# A nanobody against a Bacteroidota methyltransferase-family protein

The target is a Bacteroidota protein containing a methylated-DNA-[protein]-cysteine S-methyltransferase DNA binding domain.

The target sequence, which may cover just one domain, is: MIPRNPTEAQRNFFQEVHEVVRLVPAGRVTTYGAIAHYLGARHGARMVGWAMMAAHTADGYVPAHRVINRNGQLTGRLHFATPTAMQEALEAEGVRVIEDEVQEFKRLFWDPTAELE

The binder is a nanobody (VHH) with this starting sequence: QVQLQESGGGLVQPGGSLRLSCAASGFTVSDYVMSWVRQAPEKGLEWVSTIFPGDMFSYYKDSVKGRFTVSRDNAKNTLYLQMNSLKPEDAAQYYCARLDFIYTDGPKEGSVLRGQGTQVTVSS

Predicted structure:
Amino acid sequence: MIPRNPTEAQRNFFQEVHEVVRLVPAGRVTTYGAIAHYLGARHGARMVGWAMMAAHTADGYVPAHRVINRNGQLTGRLHFATPTAMQEALEAEGVRVIEDEVQEFKRLFWDPTAELE
Amino acid sequence: QVQLQESGGGLVQPGGSLRLSCAASGFTVSDYVMSWVRQAPEKGLEWVSTIFPGDMFSYYKDSVKGRFTVSRDNAKNTLYLQMNSLKPEDAAQYYCARLDFIYTDGPKEGSVLRGQGTQVTVSS
């Protein structure tokens, strides 16, 4: 039995997260916390993490590989198709990853609060 | 003590069905993101399905969609995986896993609570 869909409010939040992530440029990265802060912190970075686990079910493309934790680590990688798919997607955009950590994180960081108006 | 115990595995013919159980103690299953993962011999850990807290929603690896259903029974604090139309490629050790998230930082690195697993074998 497939559980019922999320409530309208929960679906709207996931969609808001996915819309923000779509705006992260190729070659840049953002964090769960930065997205949560931009959306008003109502649900915290934990709920952003949940929305990112559901990114493949979204209507349209979501560049989920561009969302990492506050330390630049690929903590969401388990939910990609293979253990290395997240790293491979970042590397295809010129983002270096060593031992599941984005290199030059401060330079590549894209903060939606600073970047969007 | 926080623990997960998987059961319900066994030997089944192709096309058959099994229901796996995951009994949790020390925490409330409905409060956490829970996943089923599996590992075949000489392969890495493979994600199968996830259910969000409060039965908000569940989703599945493409190769099992329409055949597997994740669910839970809150009264028994137990997660289930109903597996239908089983194929030889579904043979694996199956684990339930609690995924932890940090309020300020999304998924927690290296924090995947799981049990000892239950073996599913599919052969004619």
């Amino acid at each position: 039995m497939i559980p019922r869909n999320p409530t309208e409010a929960q679906r709207n939040f996931f969609q808001e997260v996915h819309e923000v992530v779509r705006l992260v440029p190729a070659g840049r990265v953002t964090t769960y916390g930065a997205i949560a802060h931009y959306l008003g912190a109502r649900h915290g970075a934990r709920m952003v993490g949940w929305a990112m686990m559901a990114a493949h079910t979204a209507d349209g493309y979501v560049p989920a590989h561009r969302v990492i934790n506050r330390n630049g680590q690929l903590t969401g990688r388990l939910h990609f198709a293979t253990p290395t798919a997240m790293q491979e997607a970042l590397e295809a955009e010129g983002v270096r990853v060593i031992e599941d950590e984005v290199q030059e994180f401060k330079r590549l960081f894209w903060d939606p609060t600073a970047e969007l108006e | 003590q926080v623990q997960l115990q998987e059961s319900g595995g066994g030997l089944v013919q192709p096309g058959g069905s099994l229901r796996l159980s995951c009994a949790a103690s020390g925490f409330t299953v409905s409060d956490y993101v829970m996943s089923w993962v599996r590992q075949a011999p000489e392969k890495g850990l493979e994600w199968v399905s996830t259910i969000f807290p409060g039965d908000m929603f569940s989703y599945y690896k493409d190769s099992v969609k329409g055949r597997f259903t994740v669910s839970r029974d809150n009264a028994k604090n137990t997660l289930y995986l109903q597996m239908n139309s089983l194929k030889p490629e579904d043979a694996a050790q199956y684990y339930c896993a609690r995924l932890d998230f940090i309020y300020t930082d999304g998924p927690k690195e290296g924090s995947v609570l799981r049990g000892q697993g239950t073996q599913v074998t599919v052969s004619s």

The site on the target combines helices and loops. A helical stretch presents R46 and a hydrophobic patch around W50 and M53, while the loops supply N69, R70, T75, L78 and H79. In the starting design, all three of the binder's complementarity-determining regions (CDRs) meet the patch, and CDR3 also reaches across to the loops.

Residues are numbered sequentially along each chain, without an antibody numbering scheme. Every structure, gain, loss and tie described here is a computational estimate rather than a measurement.

## CDR1 at the hydrophobic patch

Trial 1 makes the binder mutation V33Y, which ranks far worse than the starting design. V33 in CDR1 rests against target W50 and M53, whereas the tyrosine variant cannot be placed reliably on the target. A small, branched side chain probably fills a space too tight for an aromatic ring. Valine stays.

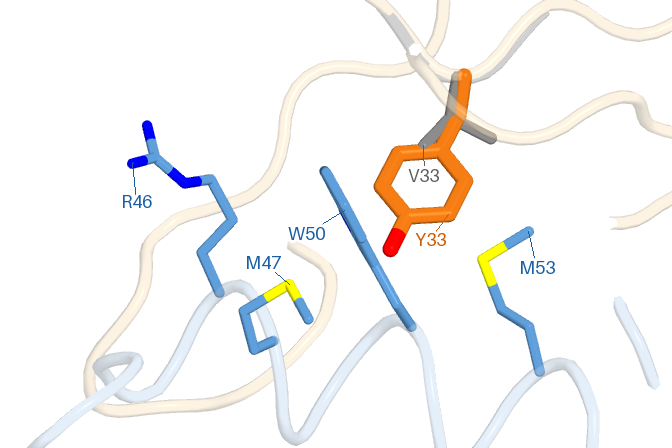
V33Y is laid onto the earlier pose, with the old side chain in gray, the new one in orange, and target R46, M47, W50 and M53 in blue. The close-ups each come from a single predicted structure, whose polar contacts are dashed; some don't hold up in repeat predictions, and the text doesn't count them.

## CDR3 beside target R46 and R70

In trial 2, Y103E outperforms the starting design in silico. Both residues form backbone-to-backbone hydrogen bonds with target A45 and R46. Glutamate gives up the tyrosine's contact with target G44 and adds a salt bridge to R46, while binder F57 gains a contact with target T7. The benefit could come from pairing opposite charges or from removing a bulky ring. Y103E is carried forward.

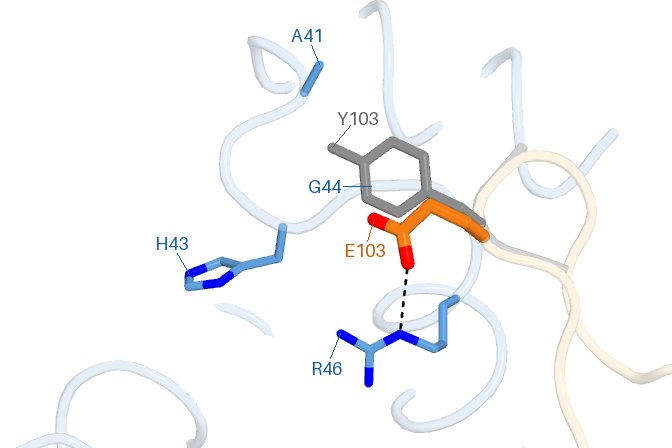
Y103E is shown with target A41, H43, G44 and R46.

Trial 3, E103F, gives a far poorer predicted binder than the best design so far. The glutamate's backbone bonds and salt bridge give way to a model with no dependable binding arrangement. Together with the previous trial, this suggests that aromatic rings suit the position poorly, so E103 remains.

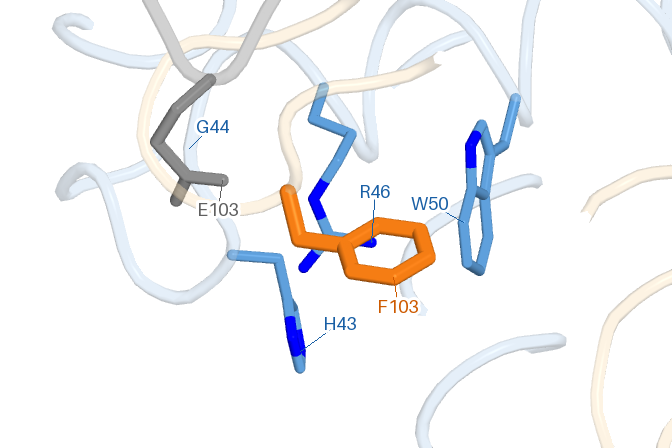
E103F is overlaid on the earlier pose beside target H43, G44, R46 and W50.

D105Q, in trial 4, is expected to hurt greatly. Binder D105 lies against target N69 and R70, and holds R70 through both a salt bridge and a hydrogen bond to its backbone. The glutamine variant yields no trustworthy complex. Longer and uncharged, glutamine probably cannot reproduce this double grip, and aspartate is kept.

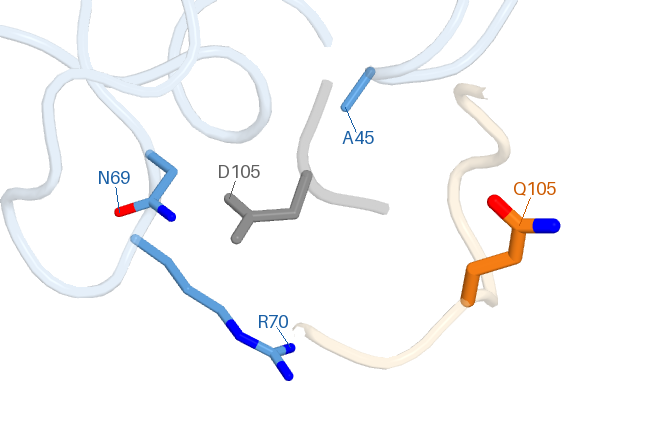
D105Q is superimposed on the earlier pose near target A45, N69 and R70.

## CDR3 along the loop around target T75

Trial 5 introduces E109P, and the design ranks better. Binder E109 touches target T75 and forms a salt bridge with R77. Proline keeps only the T75 contact, and binder F57 also loses its contact with target T7. These losses do not explain an improvement, although proline's restricted backbone might favor a useful CDR3 shape. E109P joins Y103E in the best design so far.

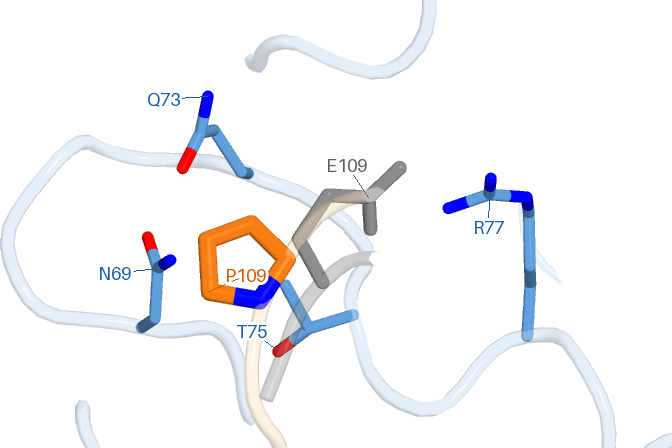
E109P appears with target N69, Q73, T75 and R77.

With V112I in trial 6, the ranking is essentially unchanged. Either side chain at this CDR3 position leans on target L78. Isoleucine's extra carbon seems to add little to an existing hydrophobic contact, and valine is retained.

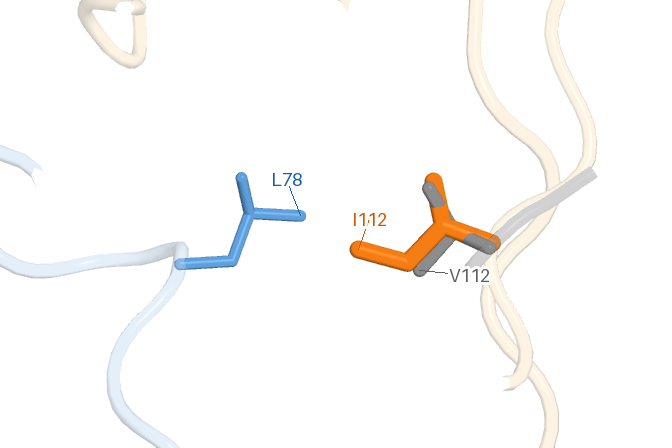
V112I is shown next to target L78.

## CDR3 around target A45 and R46

Trial 7, E103D, ranks about level with the best design so far. Aspartate preserves the backbone hydrogen bonds to target A45 and R46, as well as the salt bridge with R46. The position evidently accepts an acid one carbon shorter, but without a gain the design keeps E103.

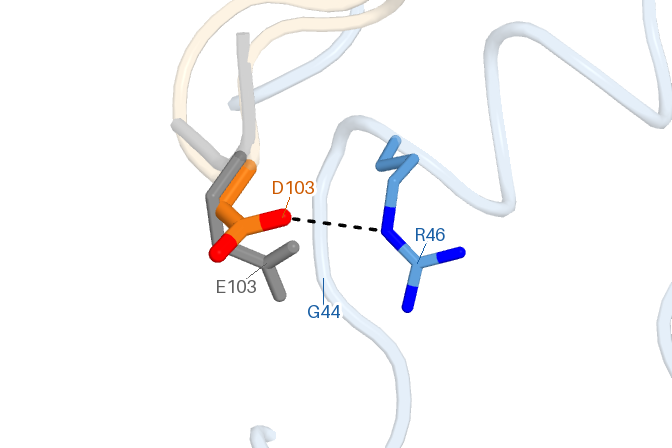
E103D is drawn with target G44 and R46.

In trial 8, G106R underperforms by a wide margin in silico. Binder G106 only grazes target Y32, A45 and R46, and the arginine variant has no reliable placement. A long, positive side chain may crowd this spot or repel R46, or the loop may need a backbone shape that glycine adopts easily. Glycine stays, a reminder that sparse contacts need not mean spare room.

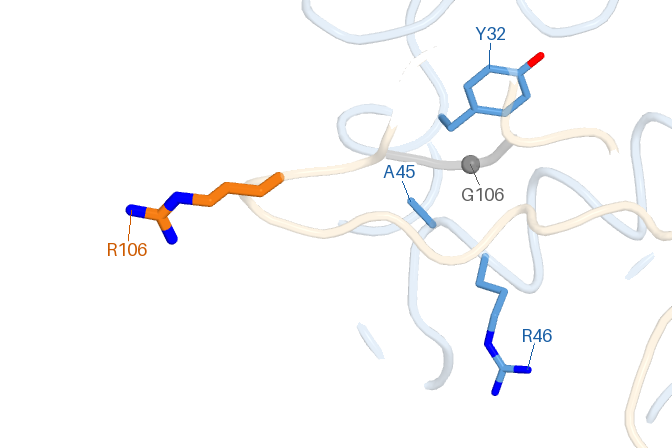
G106R is laid onto the earlier pose among target Y32, A45 and R46.

## CDR3 across the target's loops

P109G, in trial 9, makes no appreciable difference to the ranking. Proline sits against target T75, while glycine hardly reaches it. Since flexible glycine does about as well, neither that contact nor proline's rigidity appears essential. P109 is kept.

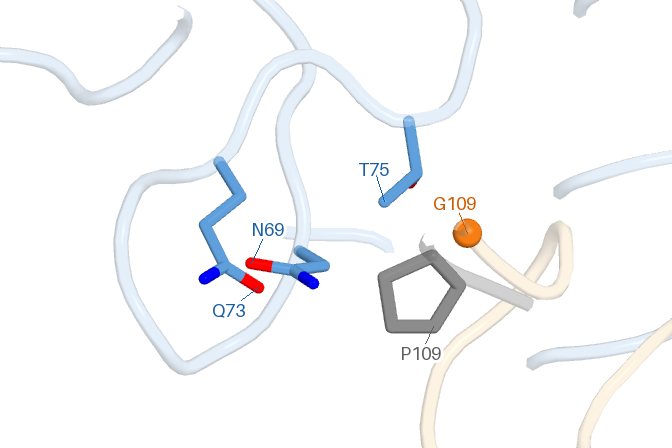
P109G is shown near target N69, Q73 and T75.

Trial 10 tests P109N, which is a poorer predicted binder. Asparagine touches target T75 just as proline does, so the contacts leave the decline unexplained. Proline and glycine both lack the polar side chains of asparagine and glutamate, and perhaps such groups carry a cost here. Proline again stays.

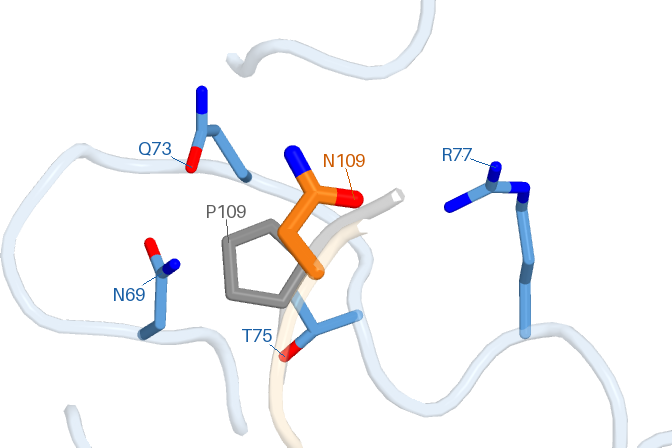
P109N appears beside target N69, Q73, T75 and R77.

In trial 11, D105I ranks far worse. Aspartate engages target N69 and R70, but with isoleucine the binder finds no convincing position. A hydrocarbon side chain can supply neither the salt bridge nor the hydrogen bond to R70, which is the likely cause. D105 remains.

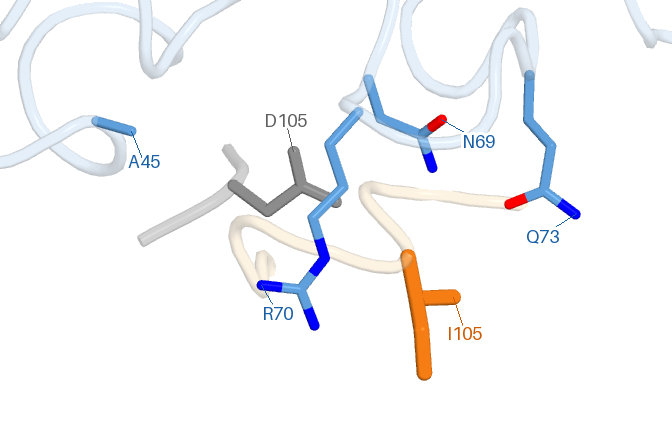
D105I is overlaid on the earlier pose with target A45, N69, R70 and Q73.

The mutation in trial 12, L99E, is expected to help. In the best design so far, binder L99 contacts target M53. Glutamate keeps that contact and also reaches target H79, forming a hydrogen bond with it. Its carbon chain can lie against methionine while its carboxylate meets histidine, which plausibly suits the border between the hydrophobic patch and a more polar loop.

The effects extend beyond this position. In the binder's framework, W47 gains a contact with target L78, and K61 forms a hydrogen bond to the backbone of target A81. Meanwhile, binder P107 loses its backbone hydrogen bond to target T75. The improvement may therefore reflect a wider adjustment of the interface. L99E is carried forward with Y103E and E109P.

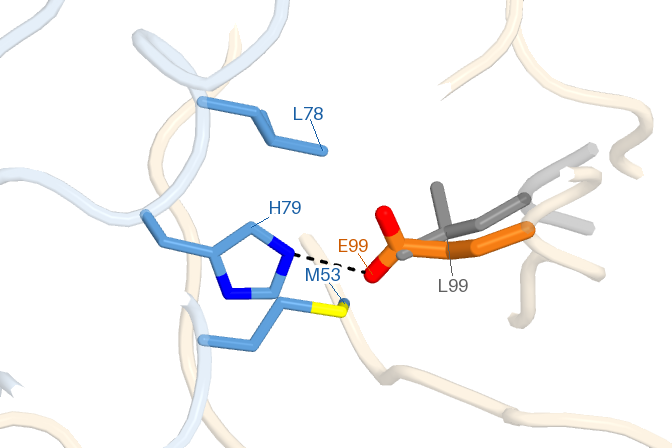
L99E is drawn with target M53, L78 and H79.

## Backbone pairing at target A45 and R46

Trial 13, E103P, comes out roughly even with the best design so far. Proline loses the salt bridge to target R46 but retains the backbone hydrogen bonds with A45 and R46. Charge thus appears dispensable here. A reading that fits all five residues seen at position 103 is that the backbone pairing works best without a large aromatic side chain. E103 is retained.

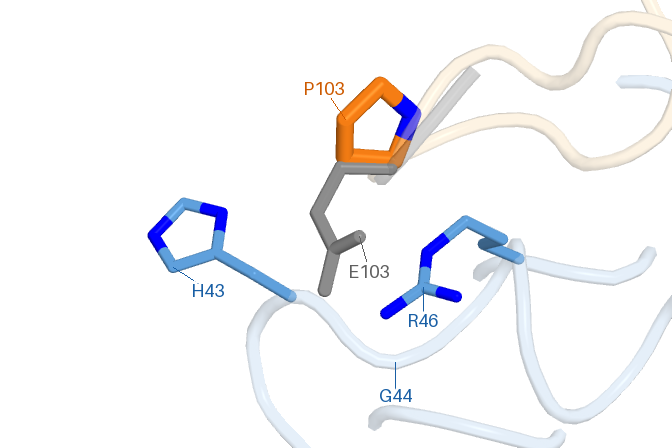
E103P is shown alongside target H43, G44 and R46.

## CDR2 near the target's N terminus

M56F, in trial 14, is predicted to be about neutral. Binder M56 touches target T7 and Q10, whereas phenylalanine lies against target I2, P3, R4 and N5. One peripheral contact patch apparently substitutes for another with no net benefit, and methionine stays.

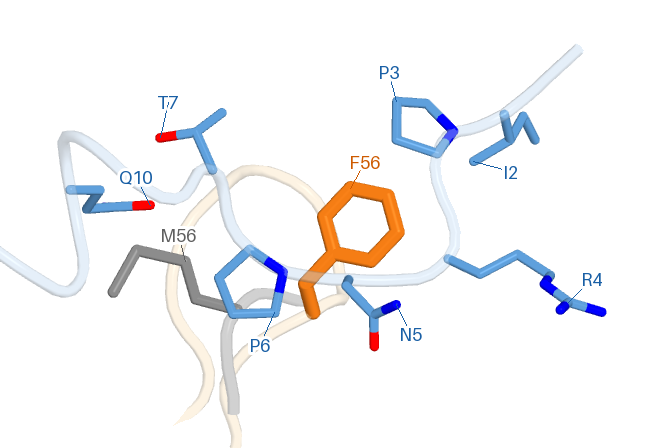
M56F is drawn with target I2 through T7 and Q10.

## CDR3 at target N69 and R70

Trial 15 makes D105L, which strongly underperforms in silico. In place of aspartate's close engagement with target N69 and R70, there is no credible model of the complex. Leucine branches at the same point as aspartate but is nonpolar, so similar shape seems insufficient. Every replacement tried here removes the negative charge, which points to the carboxylate as the important feature. D105 is kept.

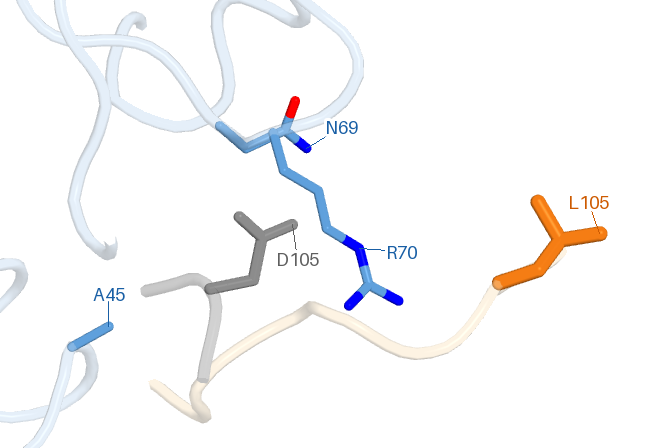
D105L is superimposed on the earlier pose beside target A45, N69 and R70.

## CDR2 on the helical face

In trial 16, Y59W ranks worse. Binder Y59 rests on target A54 and T57. Tryptophan keeps T57 but trades A54 for M53, and binder E99 loses its own contact with M53. The larger ring may disturb the way CDR2 and CDR3 share this surface, so tyrosine remains.

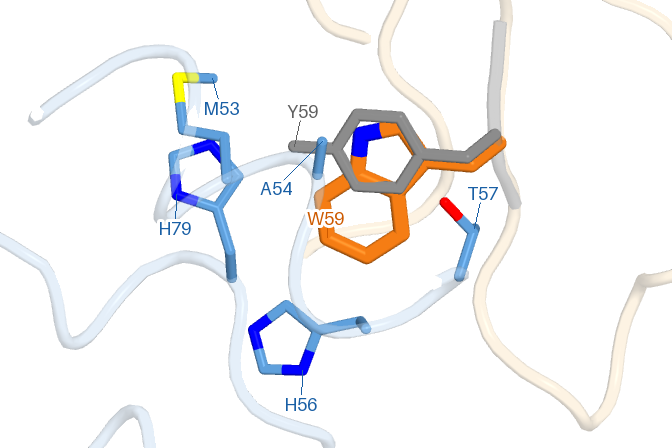
Y59W appears with target M53, A54, H56, T57 and H79.

## The whole interface

The best design overall is the one from trial 12. It carries L99E, Y103E and E109P, ranks far better than the starting design, and has a confidently predicted interface.

Its sequence is: QVQLQESGGGLVQPGGSLRLSCAASGFTVSDYVMSWVRQAPEKGLEWVSTIFPGDMFSYYKDSVKGRFTVSRDNAKNTLYLQMNSLKPEDAAQYYCAREDFIETDGPKPGSVLRGQGTQVTVSS

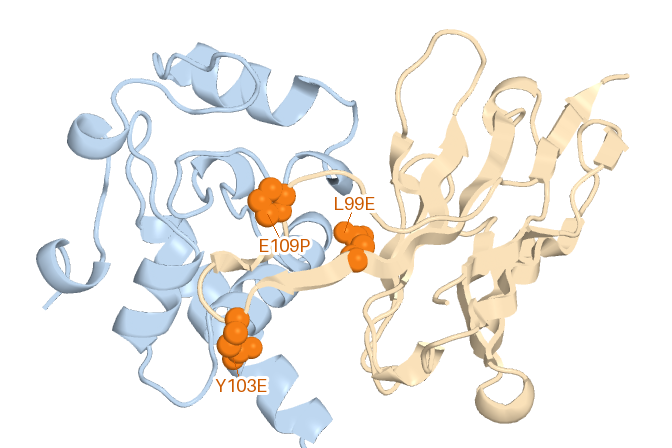
The final complex shows the target in pale blue and the binder in pale orange, with the side chains from L99E, Y103E and E109P as orange spheres.

The predictions favor a binder that covers target W50 and M53 with closely fitting hydrophobic residues. Binder V33, F52 and F101 do this in the model, although the two phenylalanines are untested. Nearby, valine is preferred to tyrosine at binder position 33, and tyrosine to tryptophan at 59.

Around that patch, the predictions favor well-placed polar contacts: binder D105 against target R70, binder E99 against target H79, and the backbone of binder position 103 against target A45 and R46. Glutamate, aspartate and proline all serve at 103, and proline or glycine suits 109.

The choices expected to hurt are extra bulk at binder positions 33 and 59, aromatic rings at 103, uncharged replacements for D105, arginine in place of G106, and glutamate or asparagine at 109.